Student: The target is a TonB C-terminal domain-containing protein from Brevundimonas: MLLLVMMSIVAFQETPPPAGAPATASVRWSAPPRAETPPKALQDKVSGAATLRCDFTSGSPTACRIIAENPVGYGFGMAALRATRSARAANGLDGLHEFSVAFEVR

The starting nanobody, numbered sequentially, is: EVQLVESGGGLVQPGGSLTLSCAASGFTFSPRLMAWYRQAPGKKRELVAGVFSSGKKFYMDSVKGRFTISRDNAKNSVYLQMNSLRAEDTAVYYCAALVGPFGSETYWGQGTLVTVSS

Computed backbone of the complex, before any changes:
């Protein structure tokens, strides 16, 4: 249900981490997202990335939203969402976390 | 300790140019997707450009042809050359180290302010 409601409008809430703090890893994976490059990106030989925010429960990502994708129009955000189905974070991670999924086309 | 330190921001007139720099330390730099984000007051964060370890690059549509991302793996540095600047490019620009070969770890810099105003 939430995946169908995860439209572009919900991407407005995140600010960057505070300046000056050590950068922290957003998610450490025990099973990383397994992303399939979208067909249009393969056809056009376009690489890109998407940033998601998910609510984790004991390492399982749920209620994921697309925060950013670039370039637009290739389906990178949706491909990243699909990749979360197999993903598991280490150490029983809980709560809201952001992470990126990359798509490099050779 | 991981650090990403941006520099090069400032005040510039429309049509002007700036070069942003980001120096990285505390992590293995060369396999990372390096990126620039920006956020203007009252707007959502945007992924402006990225450069893969292979040298392949991507840009948001509104900056294509005006901005160039590049990296120097020997100096653990990433750059954003910004030309033909417009008022809508006004934002805090953040360097980010995105996905690596061992999982999704995102590191952020503190940001550098770019103001495009006459």
């Amino acid at each position: 249900m939430l995946l169908l409601v995860m439209m572009s409008i919900v991407a407005f809430q995140e600010t960057p981490p505070p300046a000056g703090a050590p950068a922290t890893a957003s998610v450490r994976w025990s099973a990383p997202p397994r992303a399939e490059t979208p067909p249009k990106a393969l056809q056009d030989k376009v690489s890109g990335a998407a940033t998601l925010r998910c609510d984790f429960t004991s390492g399982s990502p749920t209620a994921c939203r697309i925060i950013a994708e670039n370039p637009v129009g290739y389906g990178f955000g949706m491909a990243a969402l699909r990749a979360t189905r197999s993903a598991r974070a280490a150490n029983g991670l809980d709560g809201l976390h952001e992470f990126s999924v990359a798509f490099e086309v050779r | 300790e991981v650090q990403l330190v941006e520099s090069g921001g400032g005040l510039v007139q429309p049509g002007g140019s700036l070069t942003l720099s980001c120096a990285a330390s505390g992590f293995t730099f060369s396999p990372r997707l390096m990126a620039w984000y920006r956020q203007a007051p009252g707007k959502k964060r945007e992924l402006v450009a990225g450069v893969f370890s292979s040298g392949k690059k991507f840009y948001m549509d509104s900056v294509k042809g005006r901005f160039t991302i590049s990296r120097d793996n020997a100096k653990n540095s990433v750059y954003l050359q910004m030309n033909s600047l417009r008022a809508e490019d006004t934002a805090v620009y953040y360097c980010a180290a995105l996905v690596g070969p061992f999982g999704s770890e995102t590191y952020w810099g503190q940001g550098t302010l770019v103001t495009v105003s006459s």

Tutor: Every structure and binding effect here is computed rather than measured.

Student: What do the binder edits Y59H and S104T do?

Tutor: Predicted affinity decreases sharply. The binder's Ser104, in CDR3, rests against target Trp29 and hydrogen-bonds to the backbone of target Ser100, while its Tyr59, in CDR2, only grazes the surface. Threonine's extra methyl might crowd that bond, but the candidate cannot be placed reliably, and either edit could be responsible.

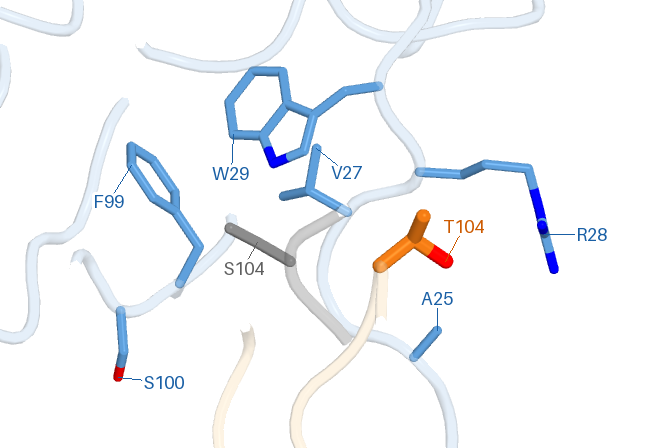
S104T near target Trp29 and Ser100, with the old side chain gray, the new one orange and target residues blue. Throughout, dashed lines are the polar contacts of just the one model drawn; only those that persist from model to model count as bonds in the text.

Student: How about S54L with V99S?

Tutor: They are predicted to destabilize the starting complex. In CDR2, leucine cannot reproduce Ser54's hydrogen bond to target Glu104. In CDR3, serine offers less nonpolar surface than Val99 lays against target Ala102. Either loss could matter, though the new contacts are uncertain.

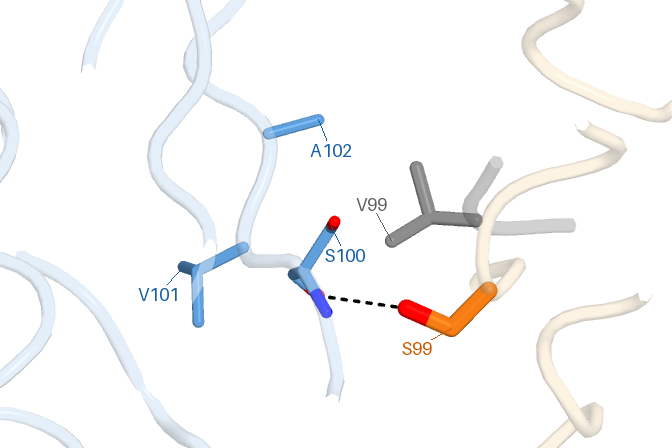
V99S beside target Ser100, Val101 and Ala102.

Student: And F52Y with Y59F?

Tutor: Predicted affinity decreases relative to the start. Phe52, in CDR2, nestles against target Ser47, Ala102, Phe103 and Glu104, where an added hydroxyl may be hard to accommodate. No dependable arrangement emerges, and removing the hydroxyl at binder position 59 could also contribute.

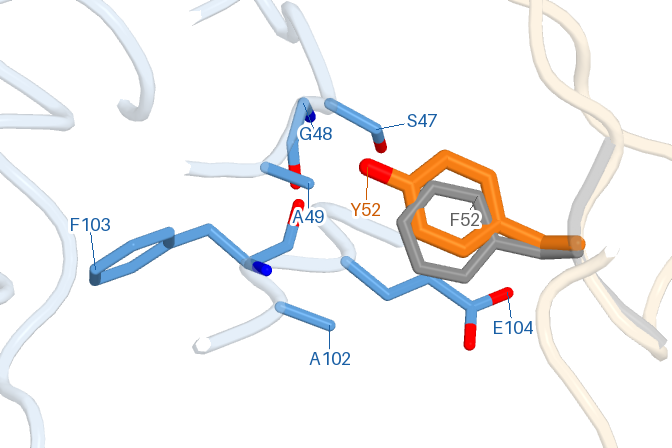
F52Y among target Ser47, Ala102, Phe103 and Glu104.

Student: What happens with K56D and F58T?

Tutor: The pair is predicted to destabilize the complex greatly, so the start remains the current lead. In CDR2, Lys56 hydrogen-bonds to the backbone of target Val105, and Phe58 covers target Ser47, Gly48, Ala49, Asn70 and Pro71. The candidate's placement is unresolved, but aspartate reverses lysine's charge and shortens its reach, and threonine probably cannot cover so broad a patch.

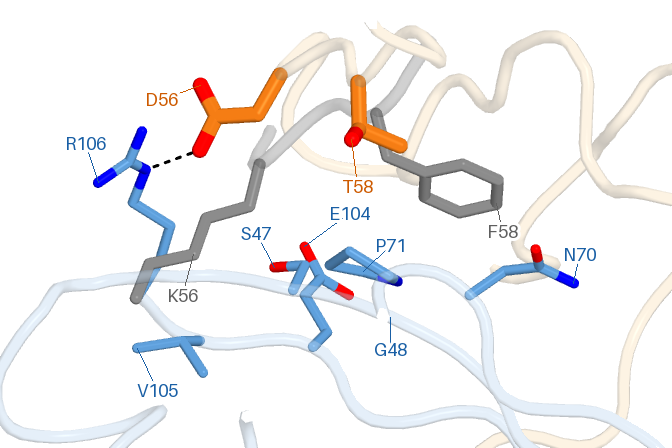
F58T and K56D near target Ser47, Pro71 and Val105.

Student: What about K56R with T106L?

Tutor: Predicted affinity increases, making this the current lead. Binder Arg56 keeps the bond to target Val105 and also leans on target Ser47. In CDR3, Thr106 only skims the target, whereas Leu106 forms a backbone-to-backbone hydrogen bond with target Ser26. The binder shifts, and its Val2, Pro101 and Phe102 gain contacts with target Ala23, Pro32 and Arg34, respectively. The benefit may come from this reseating, with neither edit's share separable.

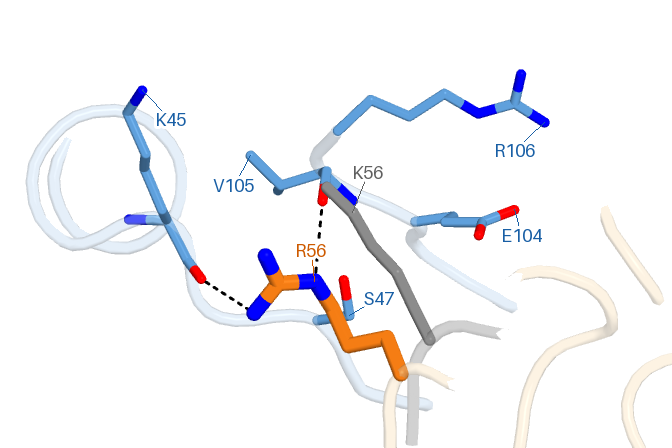
K56R beside target Ser47, Glu104 and Val105.

Student: On that background, what does Y107L do?

Tutor: It brings a large decrease in predicted affinity. In the current lead, CDR3's Tyr107 lies along target Ala23, Thr24 and Ala25 and hydrogen-bonds to target Arg28. Leucine has neither ring nor hydroxyl, which this particular arrangement may need, although its own contacts cannot be established.

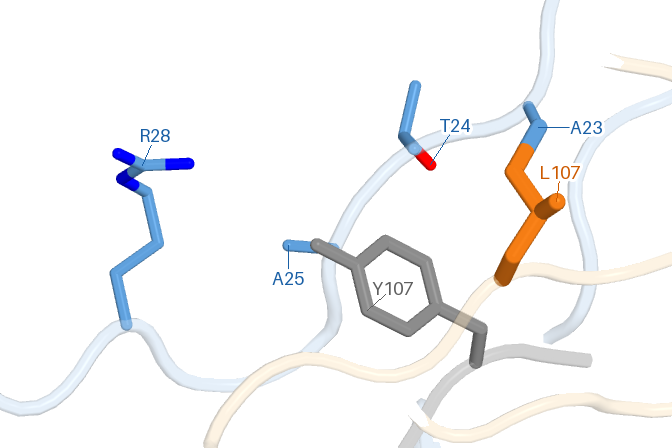
Y107L near target Ala23, Thr24, Ala25 and Arg28.

Student: How does F52V with E105S fare?

Tutor: It is predicted to destabilize the complex severely, with no trustworthy placement. Binder Phe52 meets target Ser47, Phe103 and Glu104, while CDR3's Glu105 only brushes the area around target Arg28. Losing the ring is the likelier cause, but that is an inference.

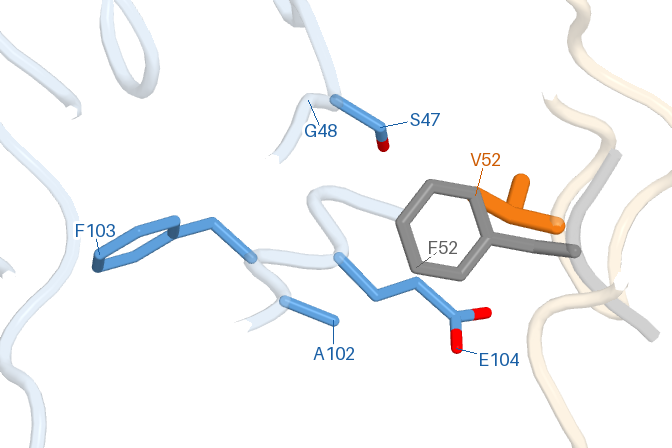
F52V beside target Ser47, Phe103 and Glu104.

Student: And L33N with L106Q?

Tutor: Predicted affinity decreases steeply. Leu33, in CDR1, scarcely reaches target Ala102, and binder Leu106 bonds to target Ser26 through its backbone, which glutamine also has. Those contacts don't explain the result, and the new ones are uncertain. Both edits trade nonpolar side chains for polar ones, perhaps unsettling the loops.

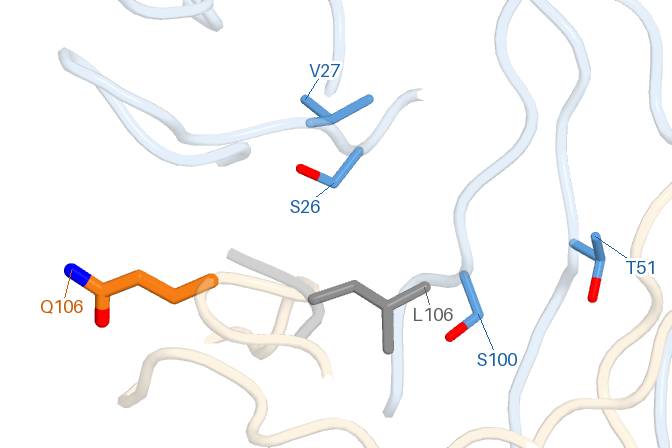
L106Q near target Ser26, Val27, Thr51 and Ser100.

Student: What does F58L do alone?

Tutor: It is predicted to destabilize the complex strongly. Binder Phe58 spans target Ser47, Gly48, Asn70 and Pro71. Leucine is also hydrophobic, yet yields no convincing bound structure, suggesting that this patch needs a broad, flat ring. Glycine leaves the backbone exposed for just such a partner.

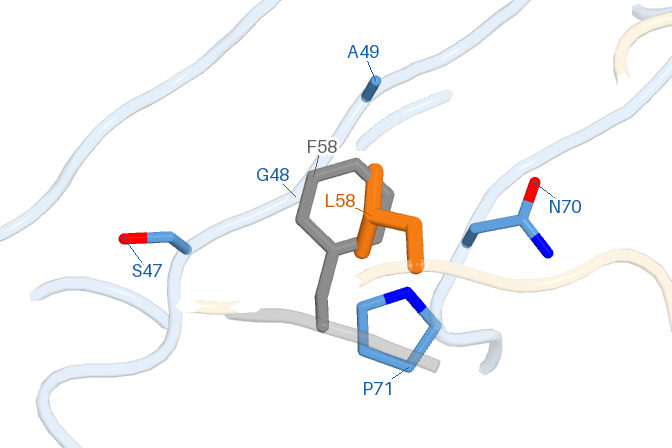
F58L against target Ser47, Gly48, Asn70 and Pro71.

Student: Suppose F52V and Y107L are combined?

Tutor: Predicted affinity decreases greatly, as in the earlier candidates carrying either edit. The binder gives up one ring beside target Phe103 and another along target Ala23 to Ala25. The smaller replacements presumably fail to compensate, though where they sit is unclear.

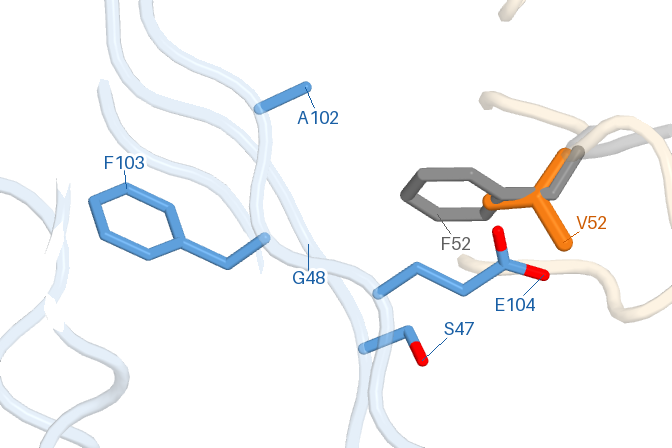
F52V near target Ser47, Ala102, Phe103 and Glu104.

Student: What about F52K with E105T?

Tutor: This candidate is predicted to destabilize the complex heavily, and its geometry is unresolved. Lysine might seem a partner for target Glu104, but a flexible, charged chain probably substitutes poorly for binder Phe52's ring. Binder Glu105 makes only glancing contact, though its replacement may contribute.

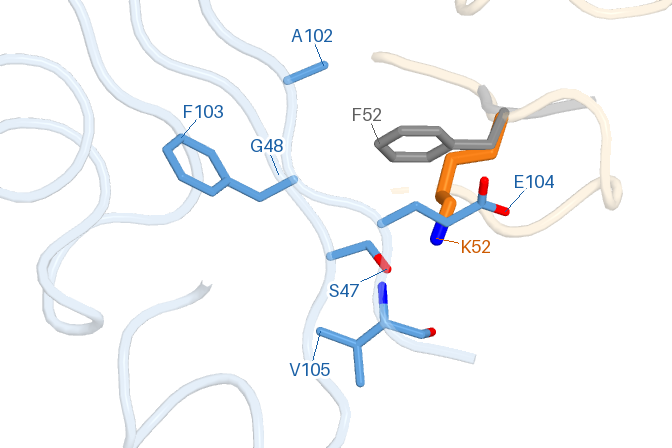
F52K among target Ser47, Phe103 and Glu104.

Student: What comes of S53V with R56K?

Tutor: The pair is predicted to stabilize the complex and becomes the current lead, retaining Leu106. Neither serine nor valine at CDR2 position 53 steadily touches the target, and binder Lys56 makes lighter contact than arginine, so local contacts don't explain the gain.

Elsewhere, binder Arg32 gains a hydrogen bond to the backbone of target Ala102, and binder Tyr37 gains one to target Ser100. The binder's Phe102 moves from target Arg34 to target Pro32, while its Leu98 and Pro101 lose contacts. Valine may act indirectly by shaping CDR2, but its effect isn't isolated.

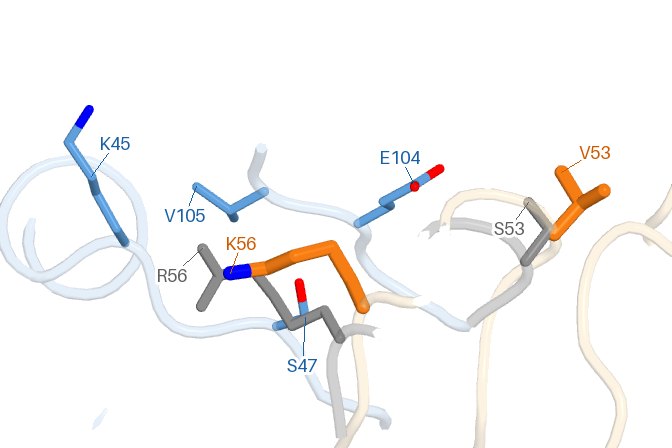
R56K and S53V with target Ser47, Glu104 and Val105.

Student: And K56R together with K57P?

Tutor: Predicted affinity decreases, so neither edit is kept. The binder shifts, and its Arg56 regains the backbone bond to target Val105 and touches target Arg106. Binder Pro57 loses lysine's faint contact with target Ser47. Proline may constrain CDR2 unfavorably, outweighing arginine's added contacts.

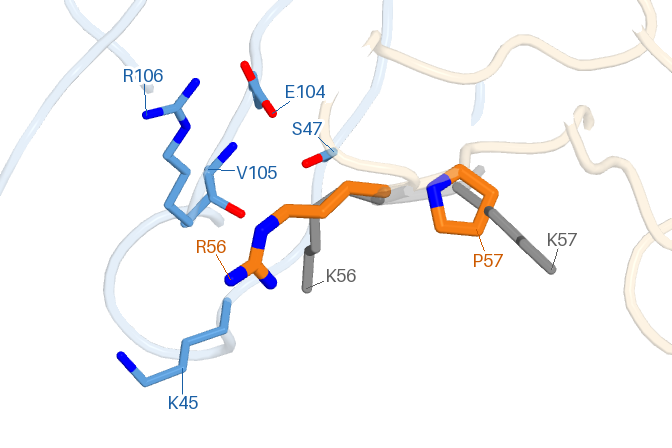
K56R and K57P near target Ser47, Val105 and Arg106.

Student: What does Y107L do in the current lead?

Tutor: Predicted affinity is essentially unchanged, and tyrosine stays. Binder Tyr107 still lines target Ala23 to Ala25, whereas leucine merely grazes target Ser26. Here, however, tyrosine has no hydrogen bond to target Arg28 to lose, which may explain why the same edit costs so much more in the previous lead.

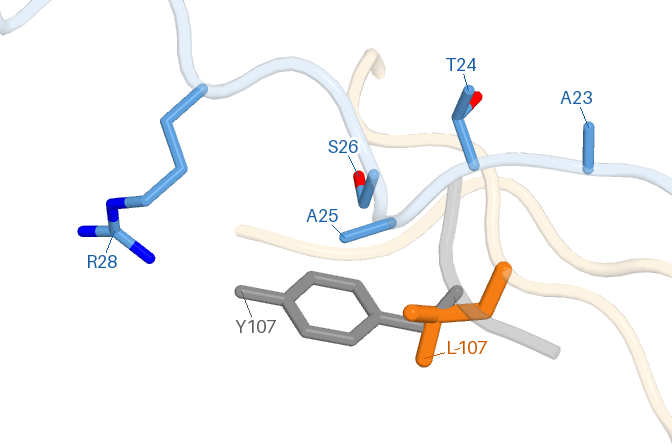
Y107L beside target Ala23 to Ser26 and Arg28.

Student: How about S54T?

Tutor: Predicted affinity increases, and this becomes the current lead. Binder Thr54 preserves serine's hydrogen bond to target Glu104 and adds packing against that residue. The extra methyl plausibly improves the fit while the hydroxyl keeps its partner.

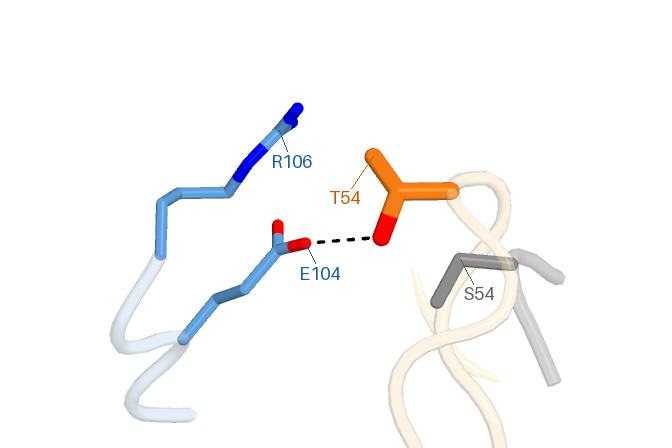
S54T beside target Glu104 and Arg106.

Student: And F102Y with Y107Q?

Tutor: Predicted affinity holds about level, so the current lead stands. Either ring at binder position 102 rests on target Pro32, suggesting the hydroxyl adds little. Binder Gln107 only brushes target Ser26, where tyrosine sits more closely, so that packing appears dispensable here.

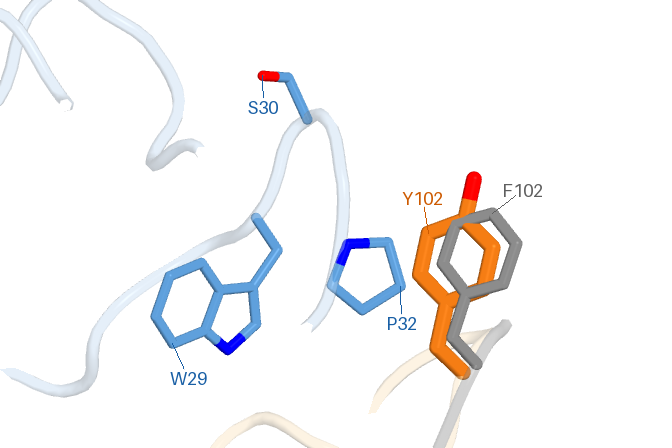
F102Y near target Trp29, Ser30 and Pro32.

Student: Which candidate ranks highest overall?

Tutor: The one carrying S53V, S54T and T106L. Its predicted affinity is far above the start's, and its interface is confidently modelled: EVQLVESGGGLVQPGGSLTLSCAASGFTFSPRLMAWYRQAPGKKRELVAGVFVTGKKFYMDSVKGRFTISRDNAKNSVYLQMNSLRAEDTAVYYCAALVGPFGSELYWGQGTLVTVSS

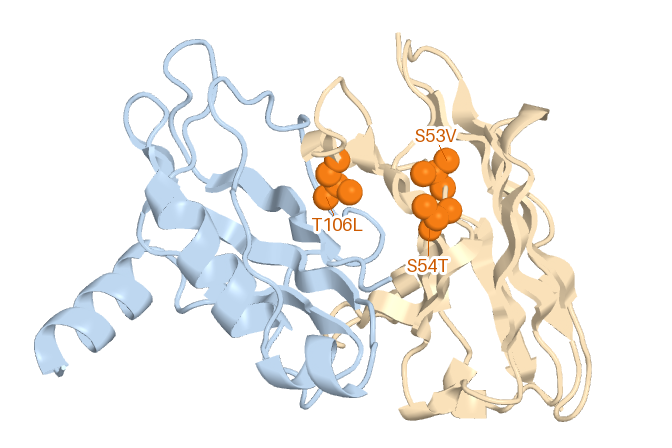
The final complex, with the target pale blue, the binder pale orange and side chains that differ from the start as orange spheres.

Student: So what does this target want from a binder?

Tutor: The predictions favor two phenylalanines in CDR2: Phe58 over target Ser47 to Ala49, Asn70 and Pro71, and Phe52 against target Ala102 to Glu104, though the evidence for Phe52 comes from paired edits. At binder position 54 they favor threonine, which both bonds to and presses against target Glu104.

In CDR3, the favored design has small, polar Ser104 at target Trp29, an aromatic ring at target Pro32, and nonpolar Leu106 against target Phe99 and Ser100, its backbone bonded to target Ser26. The unedited framework also takes part: Tyr37 bonds to target Thr51 and Ser100, Arg45 forms a salt bridge with target Glu98, and Leu47 covers target Ala49 and Asn70.

The predictions argue against shrinking binder Phe58 and, less conclusively, against replacing Phe52 or introducing Leu54, Asp56, Pro57 or Gln106. Binder Tyr107 looks replaceable only where it lacks the bond to target Arg28.